# Swapping residues in a nanobody against thymidylate kinase

The target was thymidylate kinase from Fervidobacterium nodosum: MFVSFEGIDGCGKSTQVNLLVNYLEEKGIPYIKVREPGGTHLGEKIRELLITQEMCARSELLLFLASRAQLVESVIKPALKNGKIVIADRFAHSSVAYQGCGRELGPETVKILNDFATDKTYPDIVFYIDVPVNVAMERMKNQHKDRIEKEGKEFWESIRNCYLKMAKENENFVIIDGTRTIEEIHREIVKVFNAYL

The starting nanobody, numbered sequentially along its chain, was: EVQLVESGGRLVRTGGSLRLSCAASGSTYDISVMGWFRQAPGKEREVVALIRILYKGIWHADFVKGRFTISRDNAKNTVYLQMNSLKPEDTAVYYCAAYDEELEYTYWGQGTQVTVSS

Here is the predicted structure of the unmutated complex.
Amino acid sequence: MFVSFEGIDGCGKSTQVNLLVNYLEEKGIPYIKVREPGGTHLGEKIRELLITQEMCARSELLLFLASRAQLVESVIKPALKNGKIVIADRFAHSSVAYQGCGRELGPETVKILNDFATDKTYPDIVFYIDVPVNVAMERMKNQHKDRIEKEGKEFWESIRNCYLKMAKENENFVIIDGTRTIEEIHREIVKVFNAYL
Amino acid sequence: EVQLVESGGRLVRTGGSLRLSCAASGSTYDISVMGWFRQAPGKEREVVALIRILYKGIWHADFVKGRFTISRDNAKNTVYLQMNSLKPEDTAVYYCAAYDEELEYTYWGQGTQVTVSS
Repeated sequence: MFVSFEGIDGCGKSTQVNLLVNYLEEKGIPYIKVREPGGTHLGEKIRELLITQEMCARSELLLFLASRAQLVESVIKPALKNGKIVIADRFAHSSVAYQGCGRELGPETVKILNDFATDKTYPDIVFYIDVPVNVAMERMKNQHKDRIEKEGKEFWESIRNCYLKMAKENENFVIIDGTRTIEEIHREIVKVFNAYL
Repeated sequence: EVQLVESGGRLVRTGGSLRLSCAASGSTYDISVMGWFRQAPGKEREVVALIRILYKGIWHADFVKGRFTISRDNAKNTVYLQMNSLKPEDTAVYYCAAYDEELEYTYWGQGTQVTVSS
């Protein structure tokens, strides 16, 4: 089973990934956690290029896709064949949201390129942790009394709207209300996960 | 630990230009968003511009659109704010900020003073 977690910056997805990992460890269920860009020897070199080099938006996307293709072939597919749960903290749908919509490369173009790069290997479940942008911003605001709730919202509103559209169009998306408590969110994730297992 | 060092703030005349720099150092691997904020005396700090390190998303506040441009030199791990057509209303201390993807921690620079004279 292949599971991914998606959401805007500040949605709390990493907390929920760690809670699911802890659940699997307690049950003795074999798993791997993967990361992008990276997760292979080649992928880690690609991540370094993405961070350190100037490049156009299309080059950036193609490097993400190259890292993803290697991760799928060398890590994800073998782990699935060996009966391991694969957990991705972000995957192909992050490129649709951040690069397709956010960088205006076109979400449909990015979807087509993902089909190629992943060899149509996608998560069985996408946990989309949905938060209103103002809720995500409260974490930044509370630390230093910042005023980003109005001006910064447009940066993430485009990405959130793109995720919401993907969730409507794709049956493997599970929309999780990220405004609930950490424990309530985790219980819902485990309930959905176990129904699929 | 992440350290942010701003530079470039000074006195300029109305209509002038200025470029601010913010050099990031330390444990920067997990930083996902950087940006510029400003605070005028007696006012709350407000966001000016944001840039995402991966995916390269850029955002500017409406009150600076067409005048200010955020950019990043990836090799130097440095974020810039190019400020054109400066107005007296732009007078403030400008702060650099860095955030992780979950917005769990925030790093701030010391600030750099920009003063725009009439």

All structures and effects on binding described here were computed, not measured in a laboratory.

## Trial 1: phenylalanine in place of Leu54

Leu54, in the binder's CDR2 loop, touched target Pro37 and Phe64. Relative to the starting design, the swap made the nanobody a better predicted binder. Phenylalanine kept those contacts and added target Arg47, Leu50 and Ile51, probably filling a largely hydrophobic pocket more fully. This became the current lead.

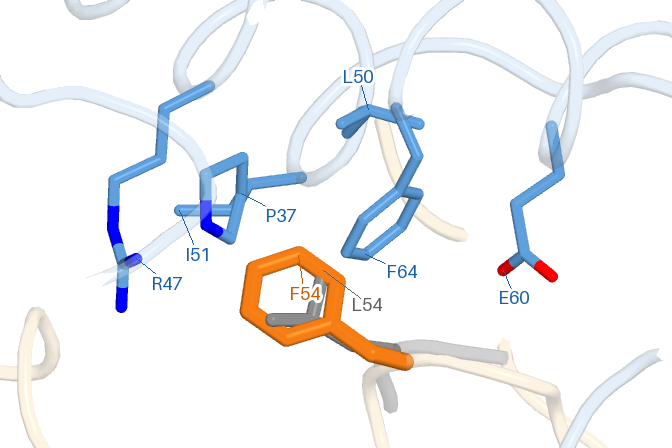
Phenylalanine (orange) in place of Leu54 (gray), with target residues including Pro37, Ile51 and Phe64 (blue). These views use one predicted model apiece and draw its polar contacts as dashes; the description keeps to bonds found in a majority of the models.

## Trial 2: glycine in place of Trp59, aspartate in place of Glu101

CDR2's Trp59 lay against target Glu151 to Lys153 and Trp156, while CDR3's Glu101 formed salt bridges with target Lys13 and Arg90. Compared with the current lead, the pair was predicted to reduce affinity and was dropped. The binder shifted, Gly59 made little contact, and Asp101 paired with target Arg47 instead. Losing the large ring may have contributed.

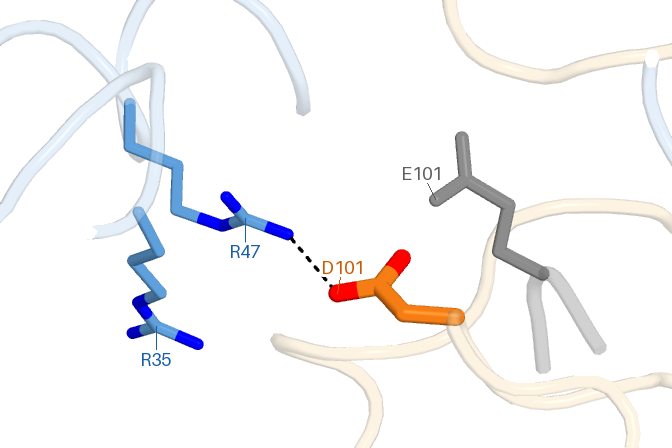
Aspartate in place of Glu101 near target Arg35 and Arg47, with the old binder overlaid on the new pose.

## Trial 3: arginine in place of Lys56

CDR2's Lys56 only grazed target Glu54, Glu60 and Arg103. The modelled variant looked like neither a better nor a worse binder, so the current lead stayed. Arginine formed a salt bridge with target Glu60 and hydrogen bonds to nearby backbone, but lost polar contacts in CDR1 perhaps offset these.

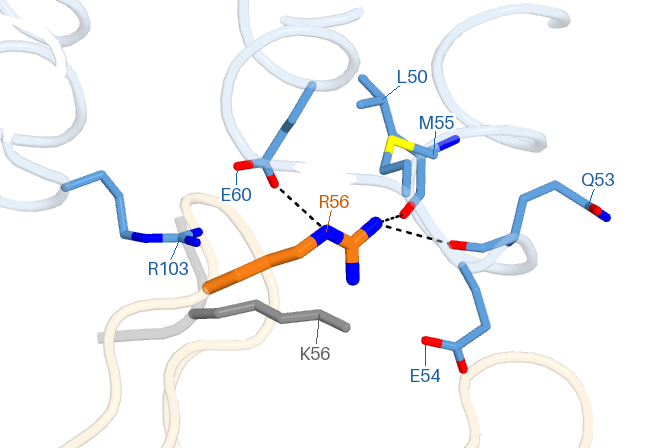
Arginine in place of Lys56, near target Leu50, Gln53 and Glu60.

## Trial 4: glutamate in place of Tyr29, tyrosine in place of Trp59

CDR1's Tyr29 hydrogen-bonded to target Glu44 and Arg47, and the binder's Trp59 rested around target Gly152. The variant was no different from the current lead in predicted binding and was set aside. In a shifted pose, Glu29 kept only a backbone hydrogen bond, while Tyr59 covered much of tryptophan's patch, suggesting that a smaller ring could serve.

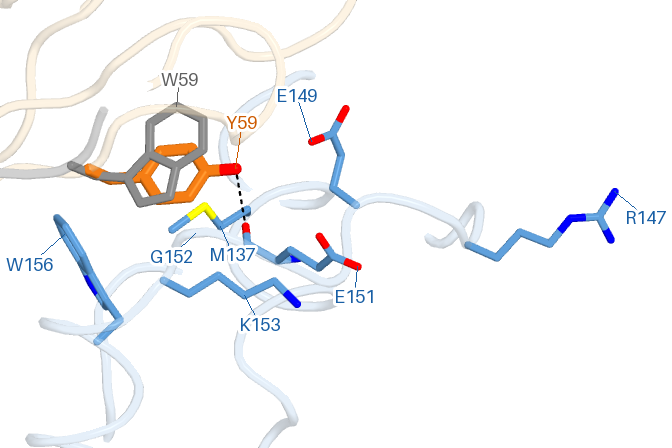
Tyrosine in place of Trp59, near target Met137, Gly152 and Trp156.

## Trial 5: arginine in place of Tyr99

CDR3's Tyr99 leaned on target Met140. Relative to the current lead, the swap made the nanobody a far poorer predicted binder and was dropped. The binder could not be placed reliably, so no contacts explained the result.

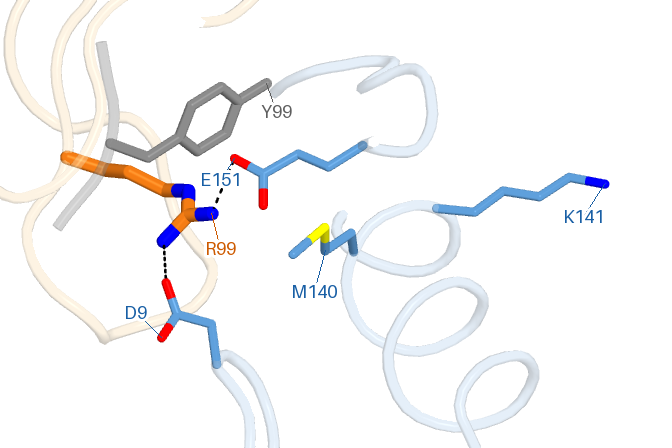
Arginine in place of Tyr99, with target Asp9, Met140 and Lys141.

## Trial 6: arginine in place of Lys56, leucine in place of Gly57

In CDR2, Lys56 skimmed target Glu60 and its surroundings, and Gly57 brushed target Phe155. Together, the swaps were predicted to enhance affinity over the current lead. Arg56 again paired with target Glu60, while Leu57 nestled against target Tyr98, Gly102, Arg103, Phe155 and Ile159. Since arginine alone had been neutral, leucine's added packing probably made the difference. Both were carried forward.

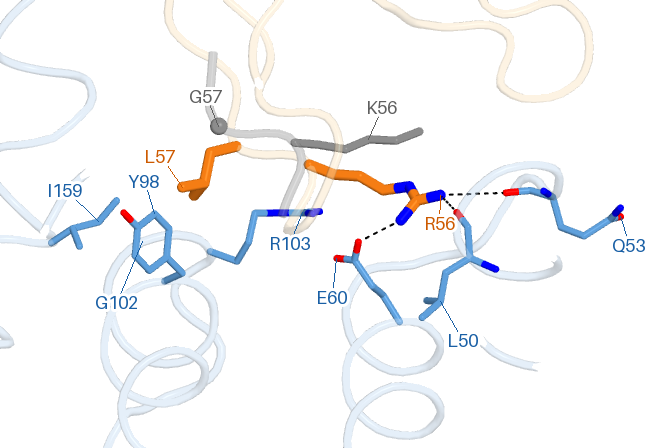
Arginine and leucine in place of Lys56 and Gly57, near target Glu60, Tyr98 and Arg103.

## Trial 7: leucine in place of Phe54, arginine in place of Tyr99

The binder's Phe54 filled the pocket by target Phe64, and its Tyr99 touched target Met140 and Ile148. The modelled variant looked like a much worse binder than the current lead and was discarded. As in trial 5, no trustworthy pose emerged to explain why.

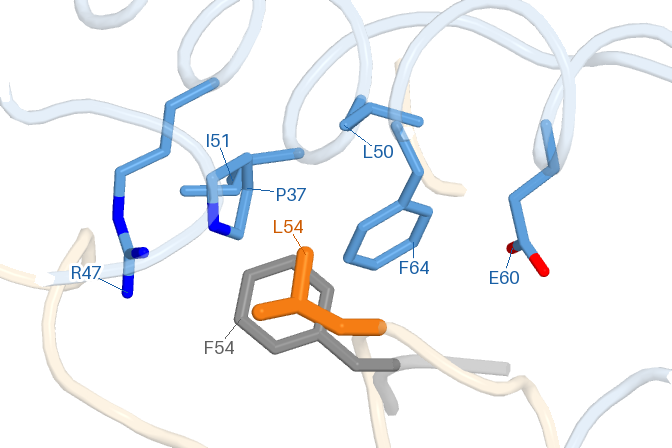
Leucine in place of Phe54, with target Pro37, Ile51 and Phe64.

## Trial 8: arginine in place of Tyr99, lysine in place of Tyr105

In CDR3, Tyr99 touched target Met140 and Ile148, while Tyr105 had no consistent target partner. The variant was a stronger predicted binder than the current lead and replaced it. Arg99 lay against target Met140 and hydrogen-bonded to the backbone of target Arg139; Lys105 found no lasting contact. Given arginine's earlier results, lysine may have acted indirectly, but the contacts did not explain the reversal.

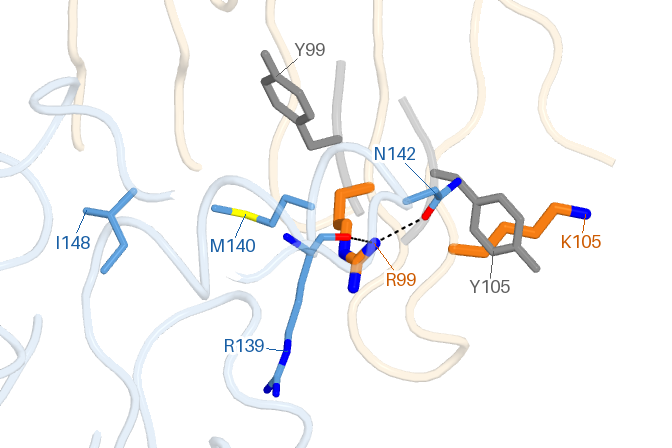
Arginine and lysine in place of Tyr99 and Tyr105, with target Arg139 and Met140.

## Trial 9: threonine in place of Ile58, tyrosine in place of Arg99

CDR2's Ile58 grazed target Phe155, and CDR3's Arg99 held target Arg139 and Met140. Relative to the current lead, the swaps gave an equivalent predicted binder and were not kept. Thr58 remained peripheral, and Tyr99 touched target Gly10 and Met140, suggesting that arginine was dispensable.

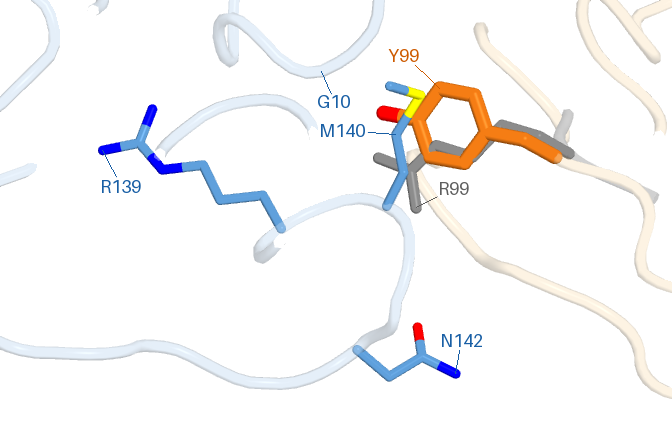
Tyrosine in place of Arg99, near target Gly10, Arg139 and Met140.

## Trial 10: glutamine in place of Tyr29

The binder's Tyr29 contacted target Arg35, Glu44, Arg47 and Ile51. The swap was predicted to preserve affinity, leaving the current lead unchanged. Glutamine hydrogen-bonded to target Arg35 and kept the backbone bond to target Arg47, so the ring seemed unnecessary.

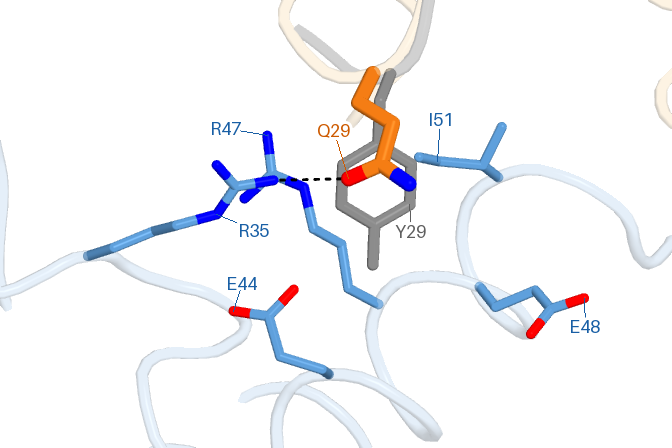
Glutamine in place of Tyr29, near target Arg35, Glu44 and Arg47.

## Trial 11: phenylalanine in place of Tyr55, threonine in place of Ile58

In CDR2, Tyr55 sat against target Phe64, Tyr98 and Gln99, while Ile58 brushed target Phe155. The modelled variant looked like a worse binder than the current lead and was dropped. Both positions kept their contacts, although the binder's Arg56 lost some. Threonine had been tolerated in trial 9, which pointed tentatively to tyrosine's missing hydroxyl.

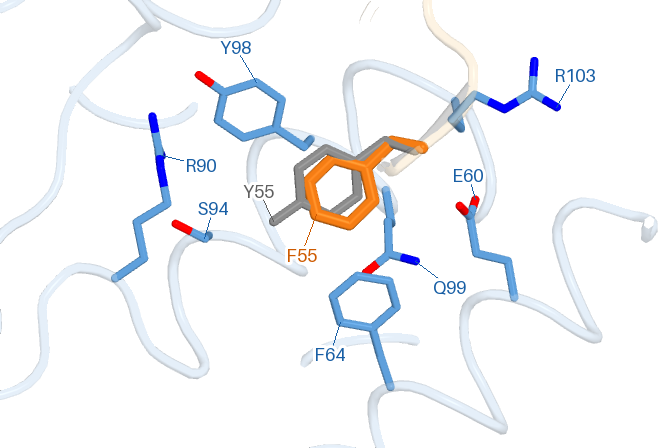
Phenylalanine in place of Tyr55, near target Phe64, Tyr98 and Gln99.

## Trial 12: asparagine in place of Tyr55

Besides its packing, the binder's Tyr55 hydrogen-bonded through its backbone to target Glu60 and Arg103. The variant was a weaker predicted binder than the current lead and was discarded. Asparagine kept those bonds but lost target Phe64 and Gln99, probably being too small to fill the site.

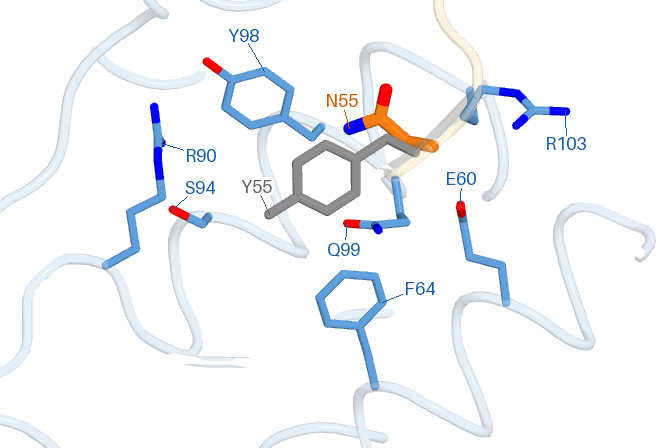
Asparagine in place of Tyr55, with target Phe64, Tyr98 and Arg103.

## Trial 13: tyrosine in place of Arg99, aspartate in place of Glu101

In CDR3, Arg99 held target Arg139 and Met140, and Glu101 paired with target Lys13 and Arg90. Relative to the current lead, the swaps yielded an equivalent predicted binder and were set aside. Tyr99 still touched target Met140 and, unlike in trial 2, Asp101 retained the salt bridges. The shorter acid apparently sufficed here.

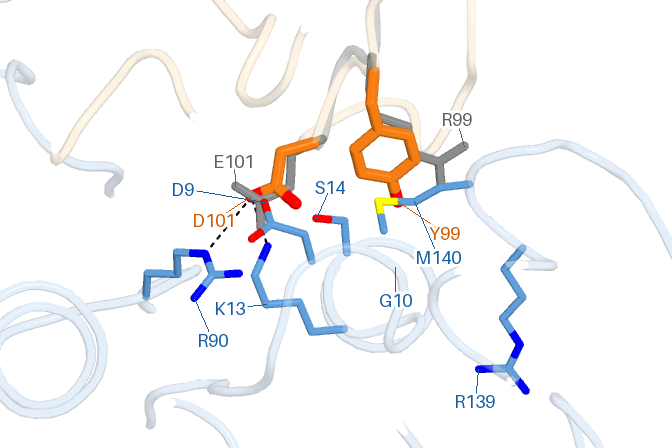
Tyrosine and aspartate in place of Arg99 and Glu101, near target Lys13, Arg90 and Met140.

## Trial 14: asparagine in place of Tyr29, valine in place of Arg99

The binder's Tyr29 hydrogen-bonded to target Glu44 and Arg47, and its Arg99 to target Arg139. The pair was predicted to preserve affinity, so the current lead stayed. Asn29 bonded to target Arg47, while Val99 made no consistent contact, suggesting that neither position needed a large side chain in this design.

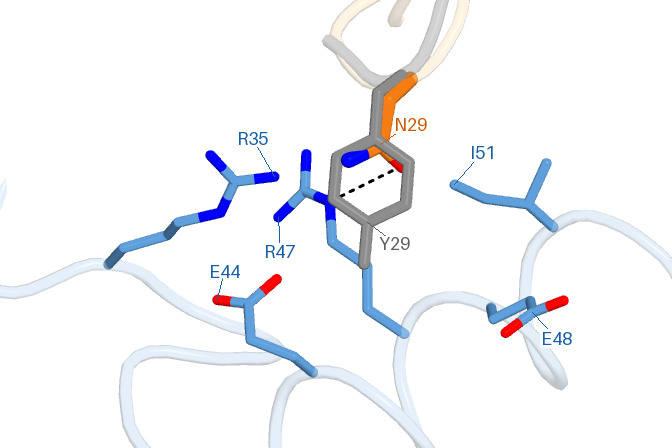
Asparagine in place of Tyr29, with target Glu44 and Arg47.

## Trial 15: serine in place of Arg52, leucine in place of Phe54

In CDR2, Arg52 formed a salt bridge with target Asp9 and touched target Tyr98 and Trp156, while Phe54 filled its pocket. The modelled variant looked like a worse binder than the current lead and was dropped. Serine had no stable partner, and leucine reached only target Pro37 and Phe64. Either loss could have mattered.

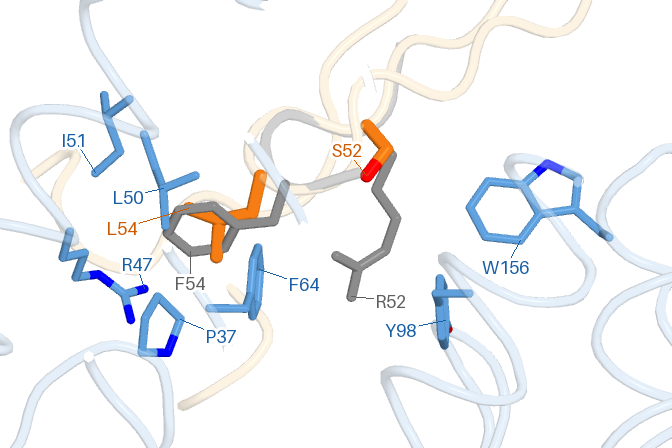
Serine and leucine in place of Arg52 and Phe54, with target Pro37, Phe64, Tyr98 and Trp156.

## Trial 16: tyrosine in place of Arg52, asparagine in place of Trp59

The binder's Arg52 paired with target Asp9, and its Trp59 covered target Met137, Gly152 and Phe155. The variant was a far weaker predicted binder than the current lead and was discarded. The binder moved, leaving Tyr52 against target Trp156 and Asn59 against target Ile148. Losing the salt bridge and tryptophan's packing together probably unsettled CDR2.

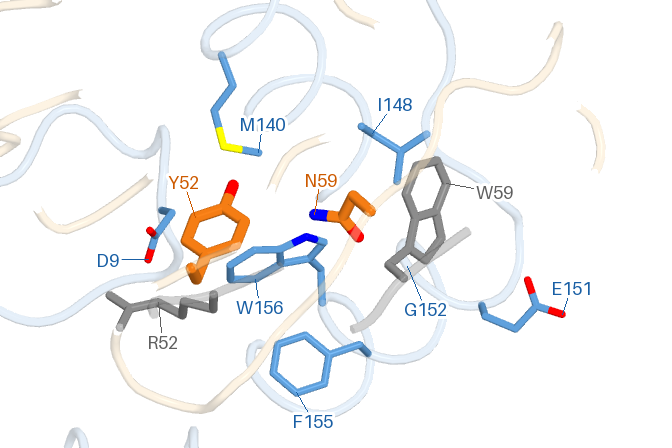
Tyrosine and asparagine in place of Arg52 and Trp59, with target Asp9, Ile148 and Trp156.

## The final design

The best design came from trial 8 and carried Phe54, Arg56, Leu57, Arg99 and Lys105. It was predicted to bind far better than the start, with a confidently modelled interface.

Its sequence was: EVQLVESGGRLVRTGGSLRLSCAASGSTYDISVMGWFRQAPGKEREVVALIRIFYRLIWHADFVKGRFTISRDNAKNTVYLQMNSLKPEDTAVYYCAARDEELEKTYWGQGTQVTVSS

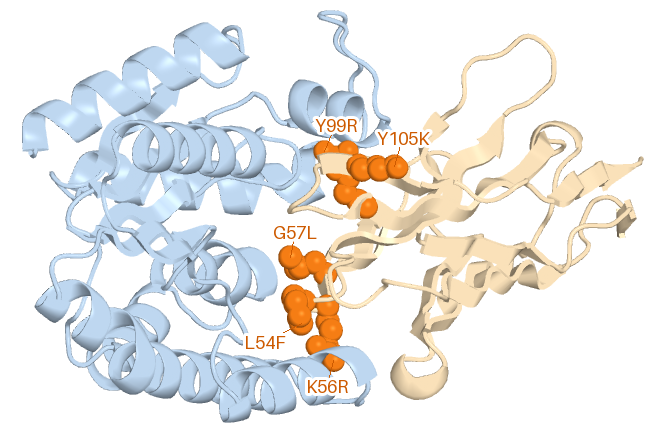
The final complex, with the target pale blue, the binder pale orange and the changed side chains as orange spheres.

## What this target wants from a binder

The predictions favored a CDR2 that filled the target's hydrophobic surfaces: phenylalanine at binder position 54, tyrosine at 55, leucine at 57 and probably an aromatic ring at 59. They also favored complementary charges, with arginine at 52 facing target Asp9 and an acid at 101 facing target Lys13 and Arg90. Arginine at 56 paired with target Glu60 but brought no predicted gain alone.

Binder position 29 accepted several polar side chains. Position 99 was permissive alongside Lys105, but arginine there fared very badly in designs retaining Tyr105. The predictions argued against that combination, against replacing Tyr55, and against paired swaps that removed Arg52 or the ring at 59.